The target is a bacterial DUF190 domain-containing protein.

Target sequence: MKLHGPAARLTVLIGESDQWRHGPLYHEIVRRAREDGLAGATVLRGIEGYGASSRIHTTRILSLSQDLPVAVVLIDTEERIRAFLPRLDELVTEGLVVLDPVEVIRYAGREAEEP

Starting binder sequence: GLRRDPDGRTLRFRLTLVRRDGDEEETDVFEAFSYNEAFLIRGATALAMLAFADPDAPYVSAPATQERDGDEVVIDITLRRSDGRIVLVRARAS

Backbone model:
Amino acid sequence: MKLHGPAARLTVLIGESDQWRHGPLYHEIVRRAREDGLAGATVLRGIEGYGASSRIHTTRILSLSQDLPVAVVLIDTEERIRAFLPRLDELVTEGLVVLDPVEVIRYAGREAEEP
Amino acid sequence: GLRRDPDGRTLRFRLTLVRRDGDEEETDVFEAFSYNEAFLIRGATALAMLAFADPDAPYVSAPATQERDGDEVVIDITLRRSDGRIVLVRARAS
Repeated sequence: MKLHGPAARLTVLIGESDQWRHGPLYHEIVRRAREDGLAGATVLRGIEGYGASSRIHTTRILSLSQDLPVAVVLIDTEERIRAFLPRLDELVTEGLVVLDPVEVIRYAGREAEEP
Repeated sequence: GLRRDPDGRTLRFRLTLVRRDGDEEETDVFEAFSYNEAFLIRGATALAMLAFADPDAPYVSAPATQERDGDEVVIDITLRRSDGRIVLVRARAS
């Protein structure tokens, strides 16, 4: 299946140190996305991307955390993304999940495989 | 306002981020889900940094506060850049 044109982006915002059983939570989310055949999954660390000592600080209401934020970005059709949401329900207890439309211009992840 | 799905665990809401940088204002709107209101501040801050990233002047800190406004949650984020500029973001979960 080629993913082109209208699609959905699901962004799962969690902590780098969040765990699921025996490993990082972000890794388990990617593993389940692959099992469900989602077209793309990417983990973004250090969302700011630049600077020698970039850190995210929360003040006043939440204690400072040593955990840097991680964004797990999943892209597929809206139908497949919404079908994946229940897979997150048991994994993500302290996170934020956002969904927005995107347009896929080029998809390179499956070009080497026959249909 | 924030709505719990029938499963009793998932909060469903619209998340609106308004970025103010001098006279410029940008708005992004997301369909959003969370499982614990108390941790919205962490996710919203990270999302603001992602949504309004500037690779030429990365953010060096992002102090934020979270308060309720009726049925809604407001998170005010001060994005501080490496070049000394400040960008104000208000995230509203409604």

All structures and binding effects described here are computed predictions, not experimental findings.

True or false: mutating F to H at position 39, in the binder's first helix, would improve on the starting design. True, it is predicted to bind better and becomes the incumbent. Both rings rest against target E94, so the contacts do not explain the gain, though polar histidine may suit this acidic neighbour.

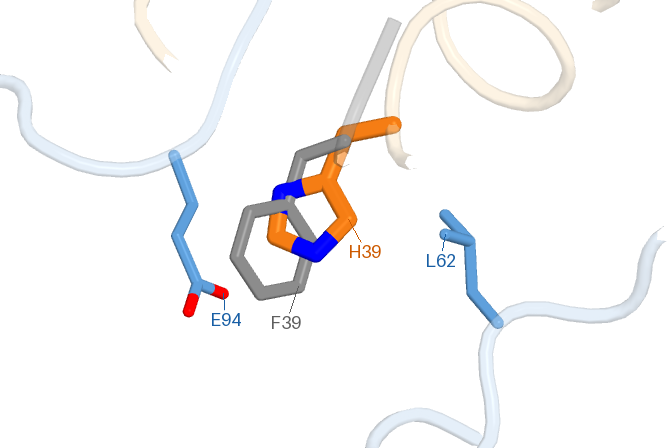
F to H at position 39, with the old side chain in gray, the new in orange, and target L62 and E94 in blue. The close-ups each come from a single predicted structure, whose polar contacts are dashed; the text goes by what most predictions agree on, which may be fewer bonds.

Can E to I at position 31 with F to K at position 33, both in the binder's second strand, be regarded as beneficial? No, the pair is predicted to be highly detrimental. Backbone hydrogen bonds to target L99 and V97 survive, but position 31 loses its salt bridge to target R82 and its packing against L99. K33 gains a salt bridge to target D89 while giving up phenylalanine's hydrophobic contact with L85 and V97. The binder also shifts, and neither mutation can be blamed alone.

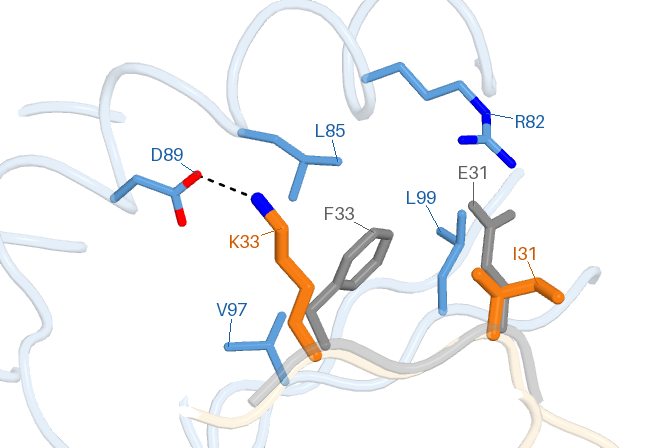
E to I at position 31 and F to K at position 33, with target R82, L85, D89, V97 and L99.

With E to V at position 31 alone, does the binder become less sticky toward the target? Yes, it is predicted to be far less sticky. No reliable placement on the target emerges. Valine cannot replace glutamate's salt bridge to target R82, a plausible reason for the drop.

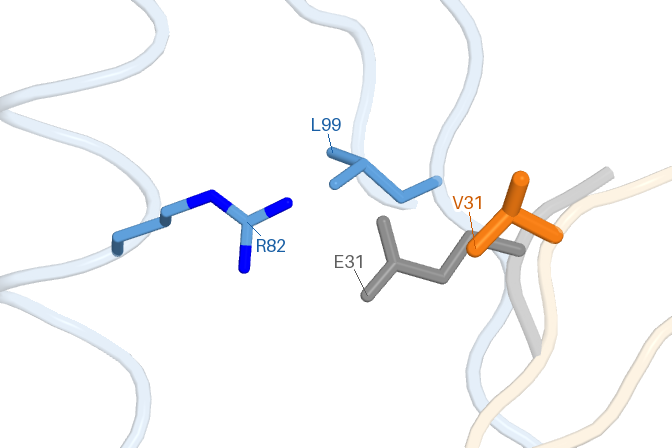
E to V at position 31, with target R82 and L99.

True or false: T to A at position 65 with Q to Y at position 66, in the third strand, would outperform the incumbent. False, this variant is expected to underperform badly. The old residues only graze the target around T58 to R60, and the new ones make no lasting contact. Binder R9 loses a hydrogen bond to the backbone of target D89, but the local changes hardly explain so large a fall.

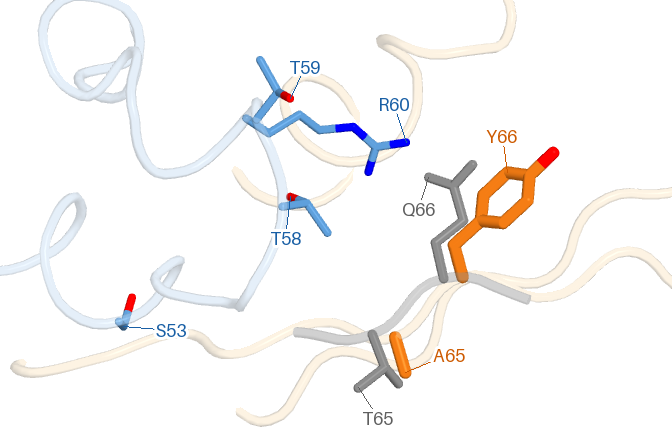
T to A at position 65 and Q to Y at position 66, with target S53, T58, T59 and R60.

Can P to D at position 63, also in the third strand, be considered helpful for engaging the target? Yes, predicted binding improves, and the mutation is carried forward. Proline has no consistent partner, whereas aspartate lies against target H57 and hydrogen-bonds to it. Removing proline also frees a backbone amide and may favor the strand's shape, so the benefit need not come from charge.

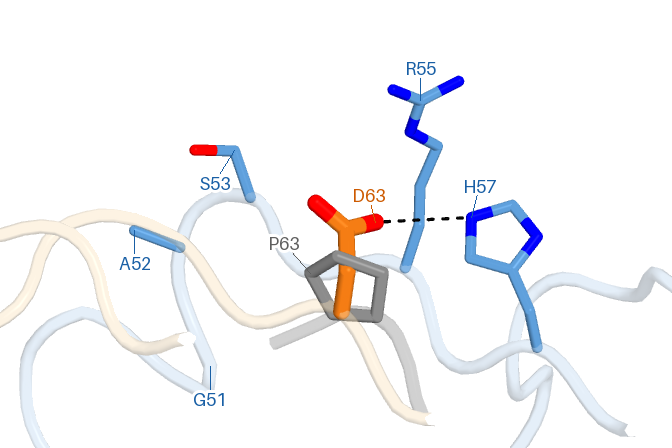
P to D at position 63, with target S53, R55 and H57.

Does the binder lose grip with A to K at position 32, in the second strand, and Q to N at position 66? Yes, modelled binding is much weaker, with no dependable bound arrangement. In the incumbent, A32 brushes target L96 to V98, and Q66 has a backbone hydrogen bond with target T59. A long, charged lysine may fit poorly beside that hydrophobic stretch, but both variants that alter Q66 fare badly, so the cause stays open.

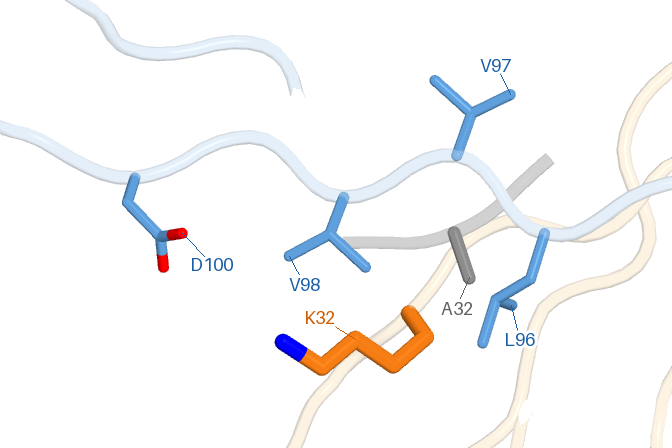
A to K at position 32, with target L96, V97, V98 and D100.

True or false: H to F at position 39, restoring the original residue, would beat the incumbent. False, it is predicted to bind worse, and histidine stays. Either ring again meets target E94. Binder D7 now lies near the similarly charged target D89, which may contribute, though the contacts at position 39 offer no explanation.

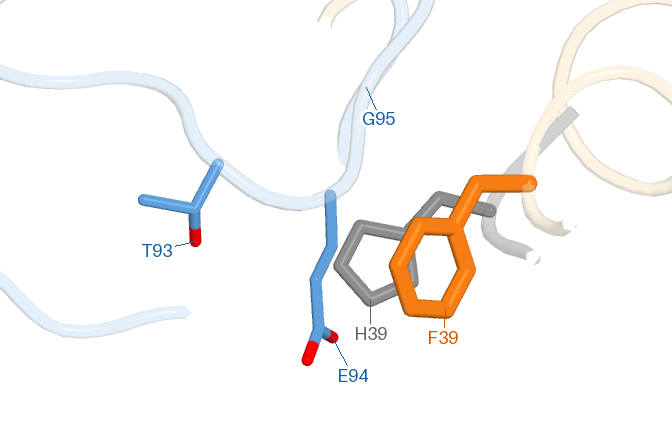
H to F at position 39, with target T93, E94 and G95.

Can D to R at position 28, in the second strand, with S to D at position 61, in the third, be regarded as beneficial? Yes, computed binding improves, and both join the incumbent. D28 has no stable target contact, while R28 forms a salt bridge with target D100, despite the nearby positive charge of target R9. Position 61 loses a faint contact with target S53, and binder I41 leaves target T58. The bridge is an appealing explanation, but neither mutation is tested alone.

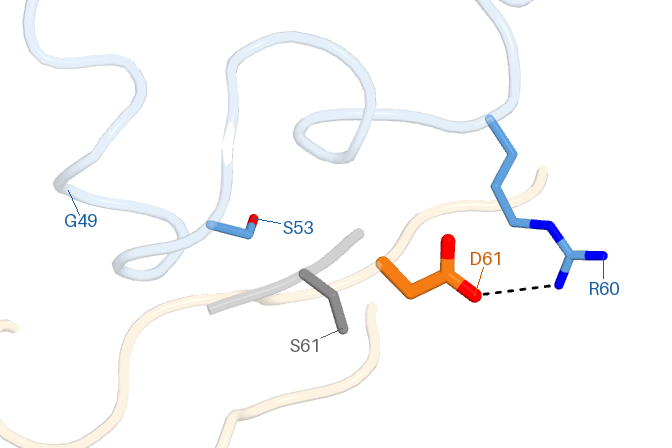
S to D at position 61, with target G49, S53 and R60.

With D to S at position 61 and D to R at position 63, does the binder become less sticky? No, it is predicted to be about equally sticky, so the incumbent stands. S61 gains only a glancing contact with target G51. D63 already lacks a steady hold on target H57 in the incumbent, and R63 finds no partner either, suggesting that neither negative charge is essential.

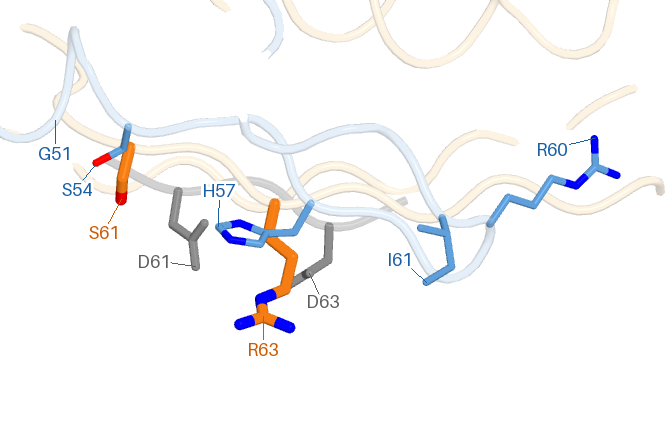
D to S at position 61 and D to R at position 63, with target G51, H57 and R60.

True or false: H to F at position 39 would outperform the incumbent now that it carries R28 and D61. False, the prediction is roughly a tie, and H39 remains. Beyond target E94, phenylalanine now reaches L13, I14, P69, G95 and L96, while binder L15 loses contact with target L96. Broader contact brings no clear advantage, and the same mutation evidently can fare differently in different backgrounds.

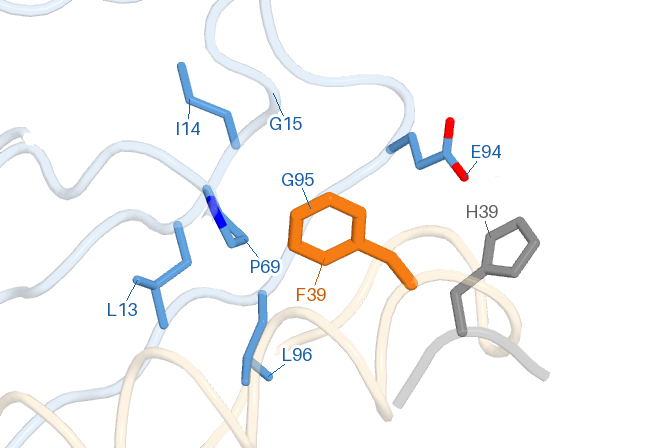
H to F at position 39, with target L13, I14, P69, E94, G95 and L96.

Can A to V at position 44, in the first helix, be counted as a benefit? No, it is inconsequential for predicted binding and is not kept. Both side chains merely skim target L96. Binder I41 and R42 gain contacts while binder F13 and L15 lose theirs with target L96, changes that may offset each other.

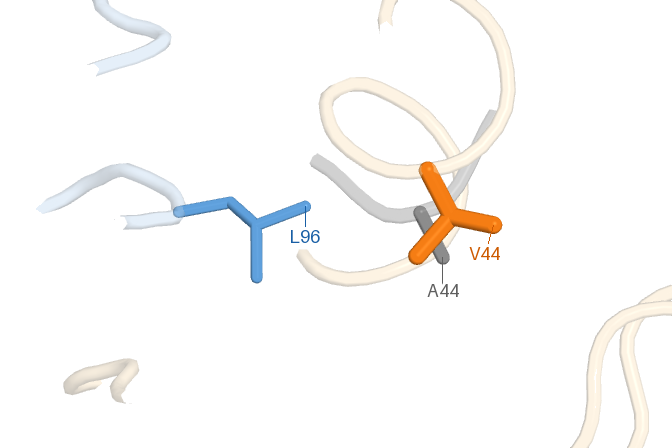
A to V at position 44, with target L96.

Do A to L at position 44 and L to Q at position 50, in the same helix, loosen the binder's hold? Yes, the hold is expected to weaken. L44 settles against target L96, but the binder shifts and its F13 and L15 lose that residue. Polar Q50 keeps leucine's light contact with target L44 and A71 but not T11. Either crowding or lost hydrophobicity could be responsible.

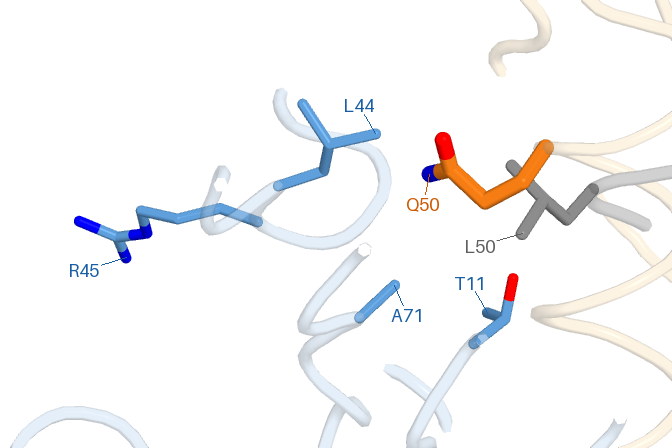
L to Q at position 50, with target T11, L44, R45 and A71.

True or false: L to P at position 40, in the first helix, would bind better than the incumbent. False, the two are predicted to be about level, and leucine stays. Its slight contact with target L96 disappears, and binder Y35 gains contacts as binder F13, L15 and S34 lose some. Proline often disrupts helices, but may be tolerated this near the start of one.

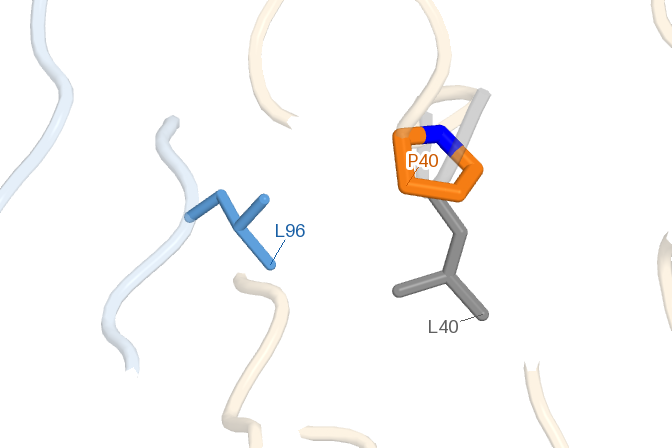
L to P at position 40, with target L96.

Is S to Y at position 34, at the end of the second strand, beneficial? No, it makes little difference to modelled binding and is set aside. Serine's hydrogen bond to the backbone of target G95 gives way to marginal contact with G95 and L96, so that bond appears dispensable.

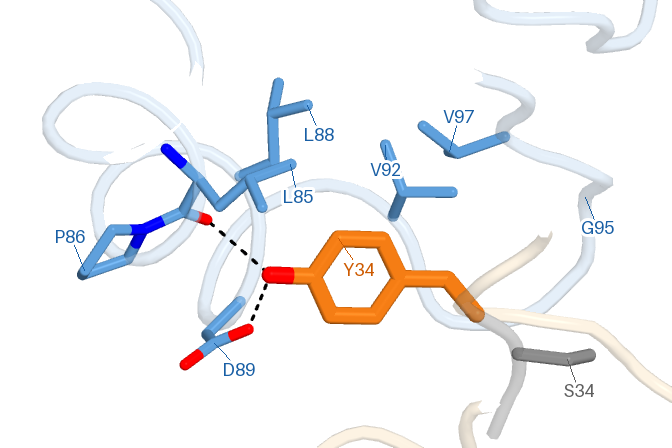
S to Y at position 34, with target D89, V92, G95 and V97.

With E to D at position 31, does the binder become less sticky? Yes, it is predicted to be less sticky, and glutamate is retained. Aspartate preserves the salt bridge to target R82 and the backbone hydrogen bond to L99, but no longer nestles against L99. Since it is one carbon shorter, and valine here fares far worse than glutamate, both reach and charge seem to matter.

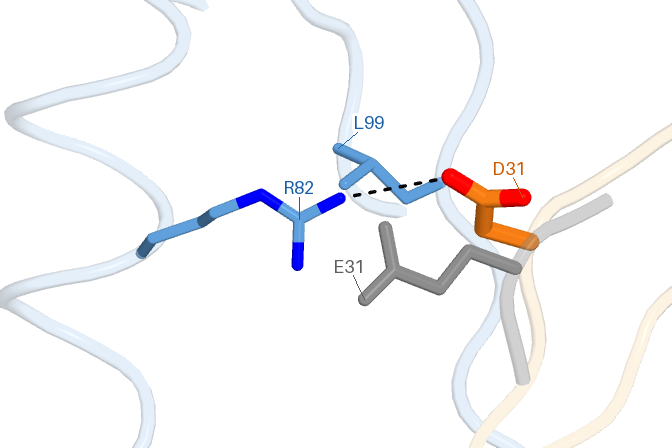
E to D at position 31, with target R82 and L99.

True or false: V to I at position 29 with F to V at position 30, in the second strand, would outperform the incumbent. False, predicted binding is far worse. Position 29 loses a light touch on target D100, and binder L15 parts from target L96, although binder M49 and D63 gain contacts. V30 still meets target V98 and D100 but probably covers them less fully than the aromatic ring does. The two mutations' effects cannot be separated.

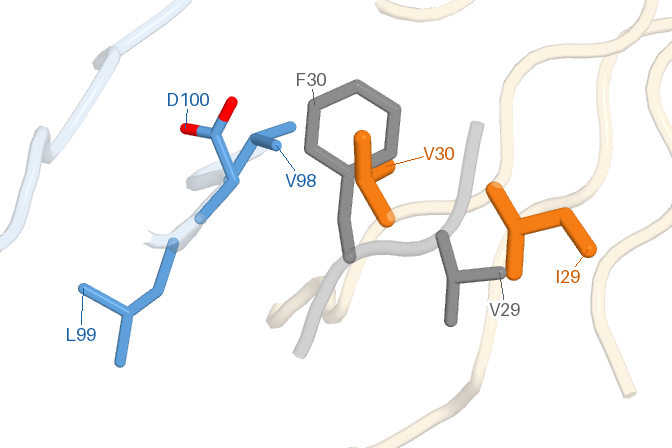
V to I at position 29 and F to V at position 30, with target V98, L99 and D100.

The best design overall carries D to R at position 28, F to H at position 39, S to D at position 61 and P to D at position 63. It is predicted to bind far better than the start, with a confidently modelled interface.

Final binder sequence: GLRRDPDGRTLRFRLTLVRRDGDEEETRVFEAFSYNEAHLIRGATALAMLAFADPDAPYVDADATQERDGDEVVIDITLRRSDGRIVLVRARAS

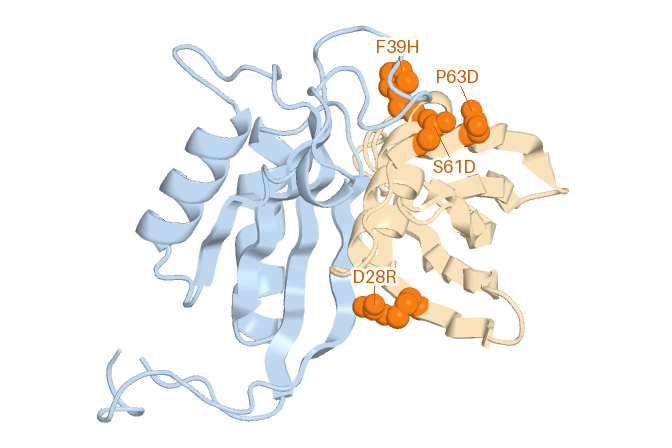
The final complex, with the target in pale blue, the binder in pale orange, and side chains that differ from the start as orange spheres.

The predictions favor a binder whose second strand pairs, backbone to backbone, with target V97 and L99. The clearest preference is for glutamate at binder position 31, acidic for target R82 and long enough to lie against L99. Phenylalanines at positions 30 and 33 cover target V98, L85 and V97, and arginine at position 28 reaches target D100, though support for these three comes only from paired mutations.

Around that strand, binder F13, L15 and L47 supply hydrophobic contact with target L96, L13 and V98. Histidine at binder position 39 matches or beats phenylalanine, and aspartate beats proline at position 63, apparently without its charge being essential. Positions 34, 40 and 44 tolerate the single mutations tried. The predictions argue against shortening or neutralizing binder E31 and, less certainly, against shrinking F30, placing lysine at position 32 or 33, altering T65 and Q66, or combining a bulky residue at position 44 with a polar one at 50.